Fitting a minibinder to a DUF86 domain-containing protein

How does a small protein grip a surface that mixes oily side chains, glycines and charges? That is the problem posed by this site on a DUF86 domain-containing protein from the Bacteroidota/Chlorobiota group. Nonpolar surface benefits from being covered, while polar groups need partners to replace the water they lose. All structures and changes in binding here are computed, not measured.

Target: MLERLFKLETNIGELEKFQQKYQIDDLKNDLQVQWILRYGLFESIQIVIDISCHLAAKYNLGNAQTYSDCISLLKKEKYLSGEISERLLGMIGLRNILIHEYVAVDIGMLFGLLNHLDDFRQFASEIKDVV

Starting binder: NKKKELKRKRKKIKKYIKKMVALKRQITGDPEELAKFKRSLEQQGEVALDMSMHEINAYFNFQIRILETMVEQANQ

In silico complex, binder last:
């Protein structure tokens, strides 16, 4: 599980480099740049889900039937703050849309998410001692 | 003029925020629209089928938060 935290940190660093290198107009005209952003965000959100569901199972916190249940159980048992738990629930919703090729995703919304990469760091900070 | 470009960008984002708020209200206030929204997520996989009203609100609030930060940056 520490390997997944390391990968998350690496991904966030790469997304910060992406933010420094590209502007929103670069995304509108370059499908390959959009793929990089989509994959980087999708993988980072998936890592959060994987860690959360692992911890819920590891500590026997309850029956998780959805990815969002994993977050809610960690919040209930005080492994996650209420504020970060709410933000992560929103991210899971966005991740579900990202994997829909038939549902339009506003690339500007994905680019705007780069202003909130600290949410991933806050998640990692809150759970690092129990992984 | 960078100031004029930022004003245009801010207007576009504010318009999108209004659309997102309206869509949230429509989906959370109408059982038929809620069912349509859930079915659109369902086509991707079963995980989205069980979104509670809380999770749906969190999803929209998260996106609105992203857009609001972009507006704040355009006001700088």
């Amino acid at each position: 599980m520490l390997e997944r935290l390391f990968k998350l940190e690496t991904n966030i660093g790469e997304l910060e480099k992406f933010q420094q290198k590209y502007q929103i107009d670069d995304l509108k005209n370059d499908l390959q740049v959009q793929w990089i952003l989509r994959y980087g965000l999708f993988e980072s959100i998936q890592i959060v889900i994987d860690i959360s569901c692992h911890l819920a199972a590891k500590y026997n916190l309850g029956n998780a039937q959805t990815y969002s249940d994993c977050i809610s159980l960690l919040k209930k048992e005080k492994y996650l703050s209420g504020e970060i738990s709410e933000r992560l629930l929103g991210m899971i919703g966005l991740r579900n849309i990202l994997i829909h090729e038939y549902v339009a995703v506003d690339i500007g919304m994905l680019f705007g998410l780069l202003n909130h990469l600290d949410d991933f760091r806050q998640f990692a900070s809150e759970i690092k001692d129990v992984v | 003029n960078k100031k004029k470009e930022l004003k245009r960008k801010r207007k576009k984002i504010k318009k999108y925020i209004k659309k997102m708020v309206a869509l949230k209200r429509q989906i959370t206030g109408d059982p038929e629209e809620l069912a349509k929204f859930k079915r659109s997520l369902e086509q991707q996989g079963e995980v989205a089928l069980d979104m509670s009203m809380h999770e749906i609100n969190a999803y929209f609030n998260f996106q609105i938060r992203i857009l609001e930060t972009m507006v704040e940056q355009a006001n700088q």

Each step alters the best design so far and is compared with it.

1. Problem: The binder's Ala58, in helix 3, rests on target Leu89. Could A58V weaken the interaction? Solution: Yes, it likely weakens it greatly. No reliable bound arrangement emerges, perhaps because branched valine needs more room than alanine. Ala58 stays.

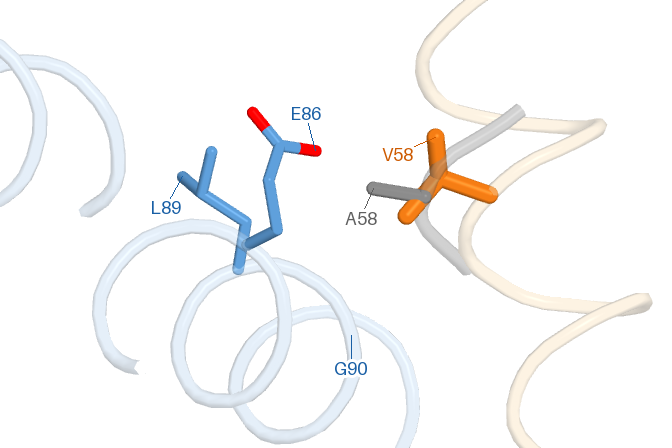
A58V beside target Glu86, Leu89 and Gly90, with the old side chain gray, the new one orange and target residues blue. Throughout, dashed lines are the polar contacts of just the one model drawn; the text follows the consensus of the predictions, so the two can differ.

2. Problem: The binder's Thr69, in helix 3, touches and hydrogen-bonds to target His116. Does binding get worse or better with T69L? Solution: Much worse, most likely. The model cannot place the binder with confidence. Leucine is larger and has no hydroxyl for the histidine, and either could matter. Thr69 stays.

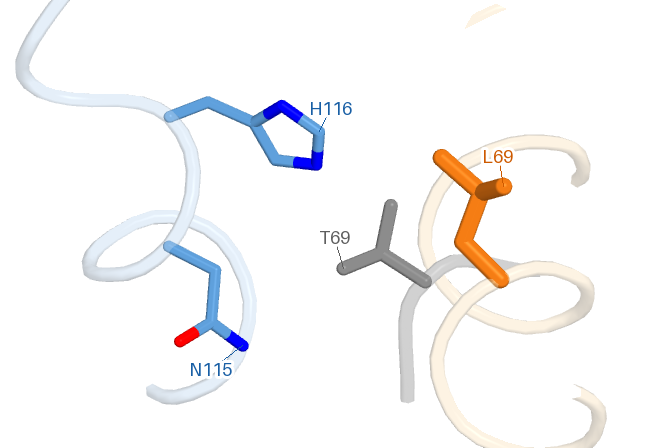
T69L with target Asn115 and His116.

3. Problem: The binder's Tyr16, in helix 1, lies against target Asp106. Is Y16L a gain or a loss? Solution: Seemingly neither; a predicted wash. Leucine only grazes Asp106, suggesting that the ring's contact contributes little. We keep tyrosine.

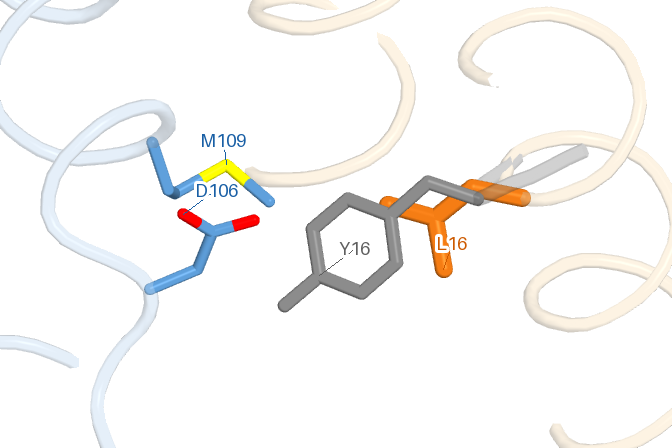
Y16L with target Asp106 and Met109.

4. Problem: The binder's Tyr59, in helix 3, covers target Gly93, Leu94 and Ile97. Could Y59F weaken the interaction? Solution: Unlikely; it should strengthen it. Phenylalanine covers the same residues, plausibly without the cost of burying a hydroxyl on a nonpolar patch. The binder also shifts, so its Glu55 no longer sits near the like charge of target Asp69, and its Gln44 leaves target Ile99. This becomes the best design so far.

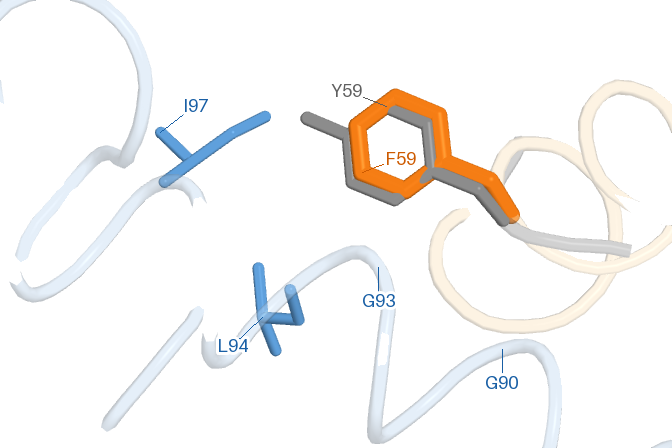
Y59F with target Gly90, Gly93, Leu94 and Ile97.

5. Problem: The binder's Leu34, in helix 2, has no lasting target contact. Its Arg65, in helix 3, salt-bridges to target Asp119, hydrogen-bonds to His116 and presses against the likewise positive Arg87. Is binding worse or better with L34V+R65Y? Solution: Worse, most likely. Val34 stays off the target, while Tyr65 touches Arg87 and His116 but loses the salt bridge and hydrogen bond. Those losses may outweigh the relief from repulsion, though the two swaps are not separated here. Neither is kept.

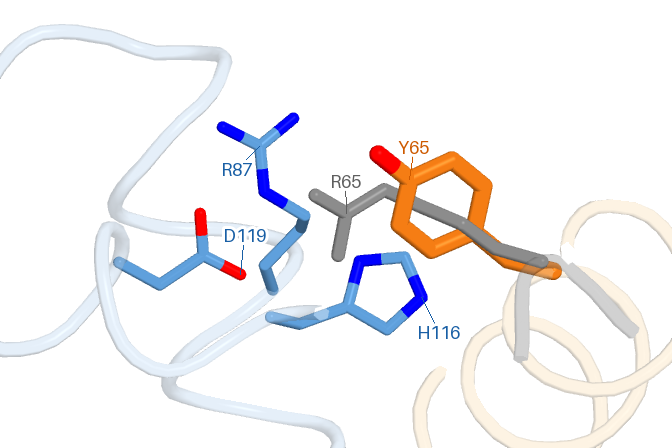
R65Y with target Arg87, His116 and Asp119.

6. Problem: The binder's Met51, in the loop before helix 3, makes no steady contact with the target. Is M51W a gain or a loss? Solution: Neither, by prediction. Tryptophan reaches target Gly93, but that added contact apparently earns little. Met51 stays.

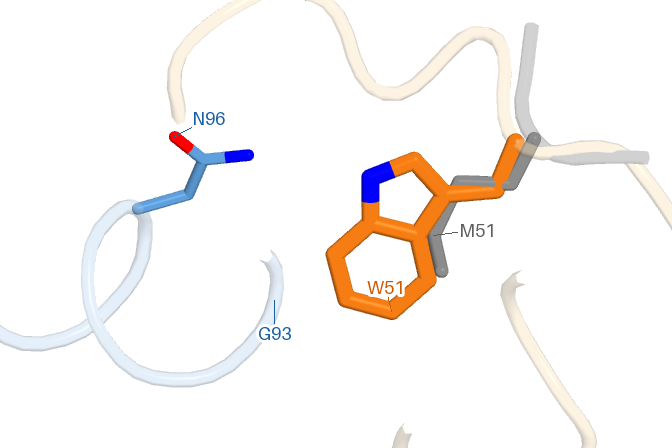
M51W with target Gly93 and Asn96.

7. Problem: The binder's Gln44, in helix 2, now touches target Glu101. Its Ile66, in helix 3, nestles among target Met109, Gly112, Leu113 and His116. Could Q44Y+I66N weaken the interaction? Solution: Yes, it likely weakens it severely. No dependable complex is found. Polar asparagine seems ill suited to that largely oily hollow, but Tyr44 may share the blame. Both are dropped.

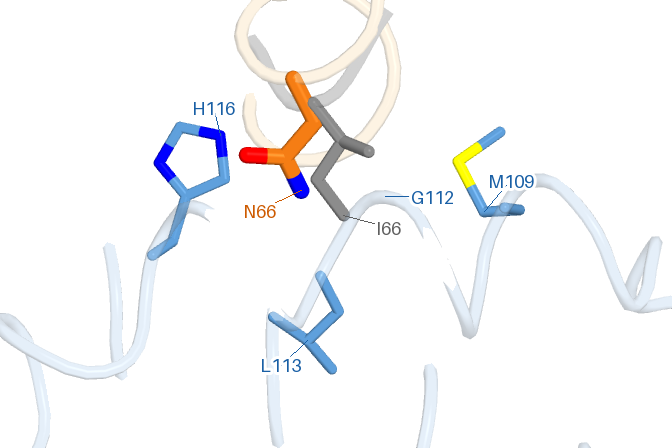
I66N, laid onto the earlier design's pose, with target Met109, Gly112, Leu113 and His116.

8. Problem: In the best design so far, the binder's Tyr16 leans on target Met109. Does binding get worse or better with Y16N? Solution: Most likely neither. Asparagine keeps no regular hold on the target, which, like the leucine result, suggests a dispensable contact. Tyr16 remains.

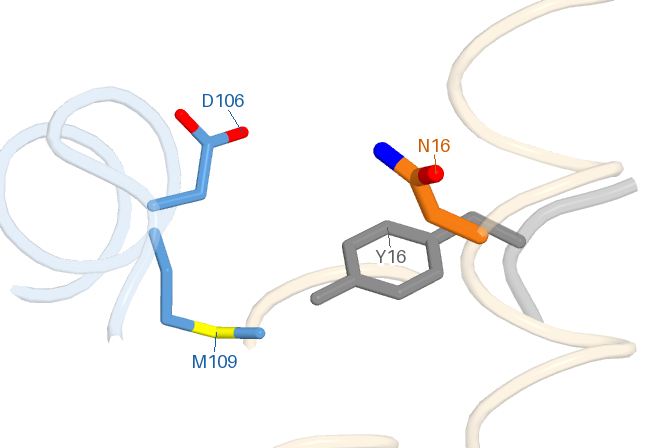
Y16N with target Asp106 and Met109.

9. Problem: Take again the binder's Gln44, against target Glu101, and Ile66, in the hollow by target Met109 and Leu113. Is Q44Y+I66K a gain or a loss? Solution: Seemingly a heavy loss, with the predicted binding position left uncertain. Burying lysine's charge would probably be costly, but Tyr44 again clouds the verdict. We discard the pair.

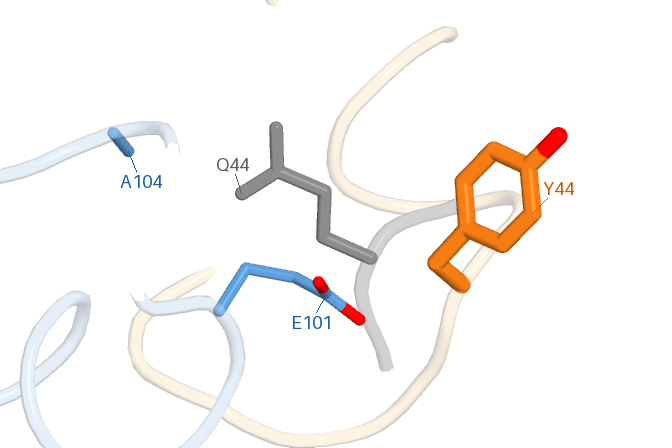
Q44Y, laid onto the earlier design's pose, with target Glu101 and Ala104.

10. Problem: Could I66F alone, replacing the binder's isoleucine against target Met109, Gly112, Leu113 and His116, weaken the interaction? Solution: Yes, it likely weakens it sharply. The model settles on no convincing fit. Phenylalanine is hydrophobic too, so the hollow probably selects for size and shape as well. Ile66 stays.

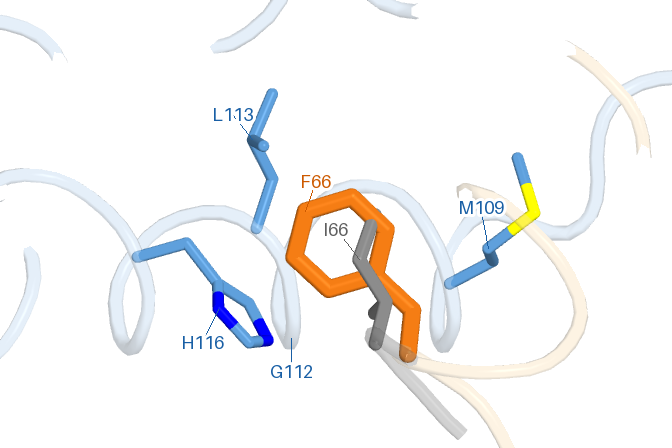
I66F with target Met109, Gly112, Leu113 and His116.

11. Problem: The binder's Lys24, in helix 1, has no stable target contact, and its Arg65 still meets target Arg87, His116 and Asp119. Is binding worse or better with K24F+R65Y? Solution: Far better, most likely. Phe24 just brushes target Asp106. Tyr65 gives up the salt bridge but lies against Arg87 and His116, now hydrogen-bonding to the arginine it once repelled. In helix 2, binder Glu33 gains a salt bridge to target Lys28, and binder Phe37 settles onto target Asp106 and Met109. Phe24 may help seat that helix, but neither swap is tested alone, so the credit belongs to the pair. Both enter the best design so far.

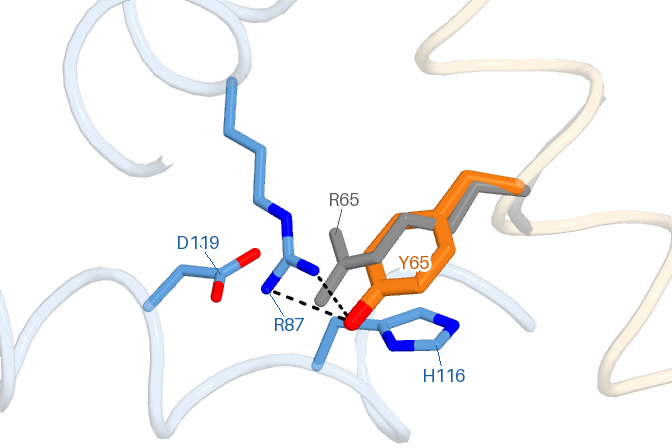
R65Y with target Arg87, His116 and Asp119.

12. Problem: The binder's Leu34 still has no persistent target contact. Is L34V by itself a gain or a loss? Solution: Seemingly a wash in the model. Valine also stays clear, although binder Tyr65 gains a hydrogen bond to target His116. This hints that valine was not the trouble in step 5, and that Tyr65 depends on its setting. Leu34 is retained.

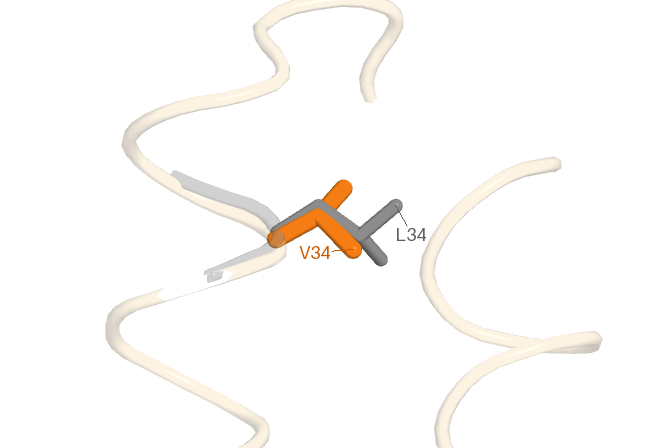
L34V, with no target residue close enough to be drawn.

13. Problem: The binder's Asp50, in helix 2, has no steady target partner, and its Met51 now skims target Gly93. Could D50S+M51W weaken the interaction? Solution: Unlikely; it should stay similar. Ser50 finds no partner either, while Trp51 lies across target Gly93 and Ile97. Extra bulk here again seems to buy little, and neither swap is adopted.

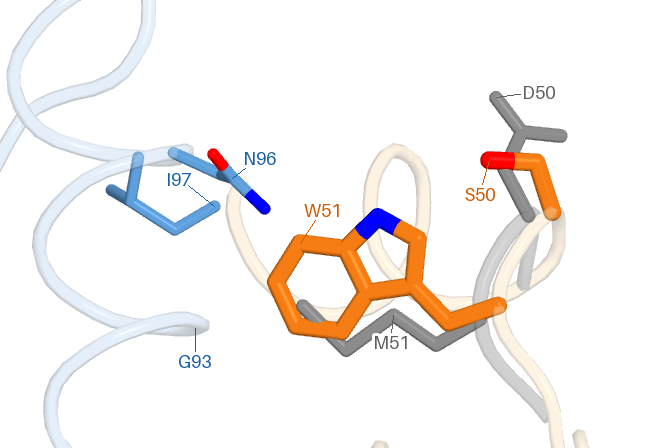
D50S+M51W with target Gly93, Asn96 and Ile97.

14. Problem: The binder's Gln43, in helix 2, hydrogen-bonds to the backbone of target Ala104, and its Ala58 rests on target Leu89. Is binding worse or better with Q43F+A58V? Solution: Far worse, most likely. Phe43 touches target Glu101 and Ala104 but cannot make that bond. Val58 meets target Glu86 and Leu89, and binder His54 loses its hydrogen bond to Glu86. Crowding by valine would agree with step 1, though Phe43 may contribute. Both are dropped.

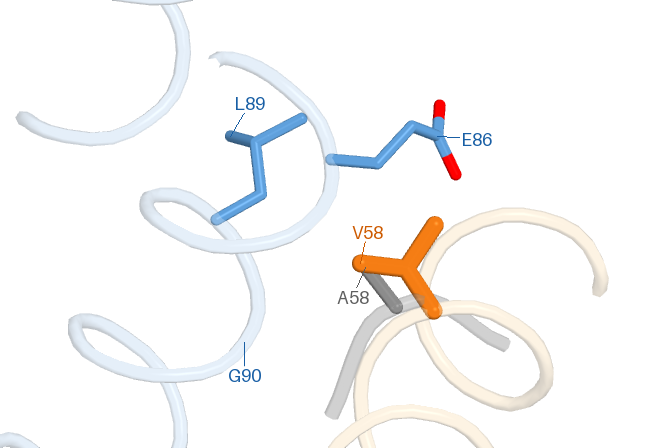
A58V with target Glu86, Leu89 and Gly90.

15. Problem: In helix 3, the binder's Phe59 covers target Gly93, Leu94 and Ile97, and its Gln73 hydrogen-bonds to target Asn115. Is F59M+Q73M a gain or a loss? Solution: Neither, as predicted. Met59 covers the same patch, and Met73 touches Asn115 without the bond. Binder Phe62 and Gln63 reach target Leu94, while binder Gln43 loses its backbone bond. Position 59 may need nonpolar character more than a ring, though the swaps could offset each other. We keep Phe59 and Gln73.

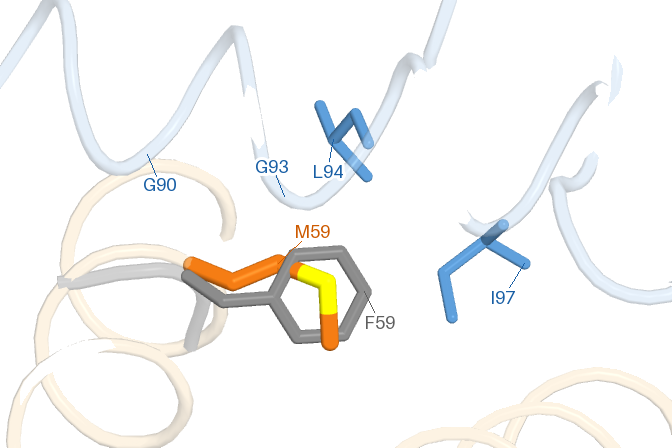
F59M with target Gly90, Gly93, Leu94 and Ile97.

16. Problem: The binder's Phe37, in helix 2, lies on target Asp106 and Met109. Could F37Y weaken the interaction? Solution: Unlikely; it should stay similar. Tyrosine keeps those contacts, and binder Tyr65 gains a hydrogen bond to target His116. This more polar spot apparently tolerates a hydroxyl without rewarding it. Phe37 stays.

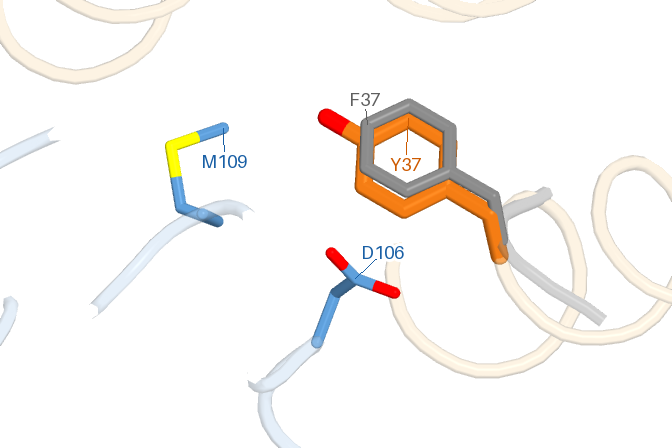
F37Y with target Asp106 and Met109.

The best design overall comes from step 11. It carries K24F+Y59F+R65Y and is predicted to bind far better than the start, with a confidently modelled interface.

Final binder: NKKKELKRKRKKIKKYIKKMVALFRQITGDPEELAKFKRSLEQQGEVALDMSMHEINAFFNFQIYILETMVEQANQ

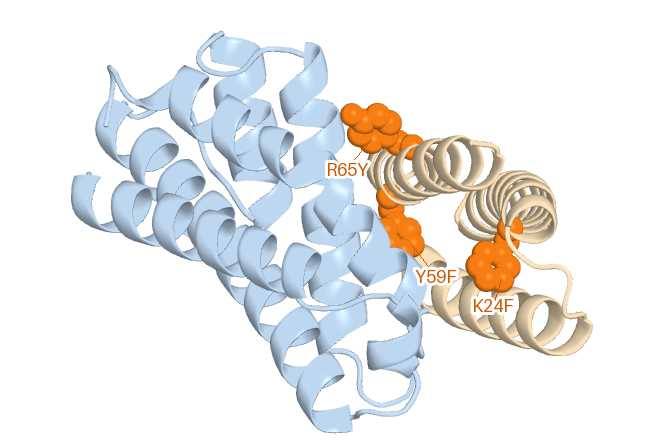
The whole final complex, with the target pale blue, the binder pale orange and the side chains that differ from the start as orange spheres.

So what does this target want? The predictions favor a binder whose helix 3 lays closely fitted nonpolar side chains on the glycine-rich surface: small Ala58 against target Leu89, Phe59 or perhaps methionine over target Leu94 and Ile97, and Ile66 between target Met109 and Leu113. Binder Phe62, never varied, covers target Gly90 and Met91.

Around this core, they favor binder Thr69 bonding to target His116, and Tyr65 beside target Arg87 when accompanied by Phe24. The modelled interface also uses the binder's Gln43 and Gln44 to bond to the backbone of target Ala104, its His54 and Glu55 to bond to target Glu86 and Ser68, its Glu33 to pair with target Lys28, and an aromatic ring at 37. Binder positions 16, 34, 50 and 51 appear tolerant. The predictions argue against valine at 58, a hydroxyl on the ring at 59, leucine at 69, and phenylalanine at 66, where polar or charged replacements are also suspect.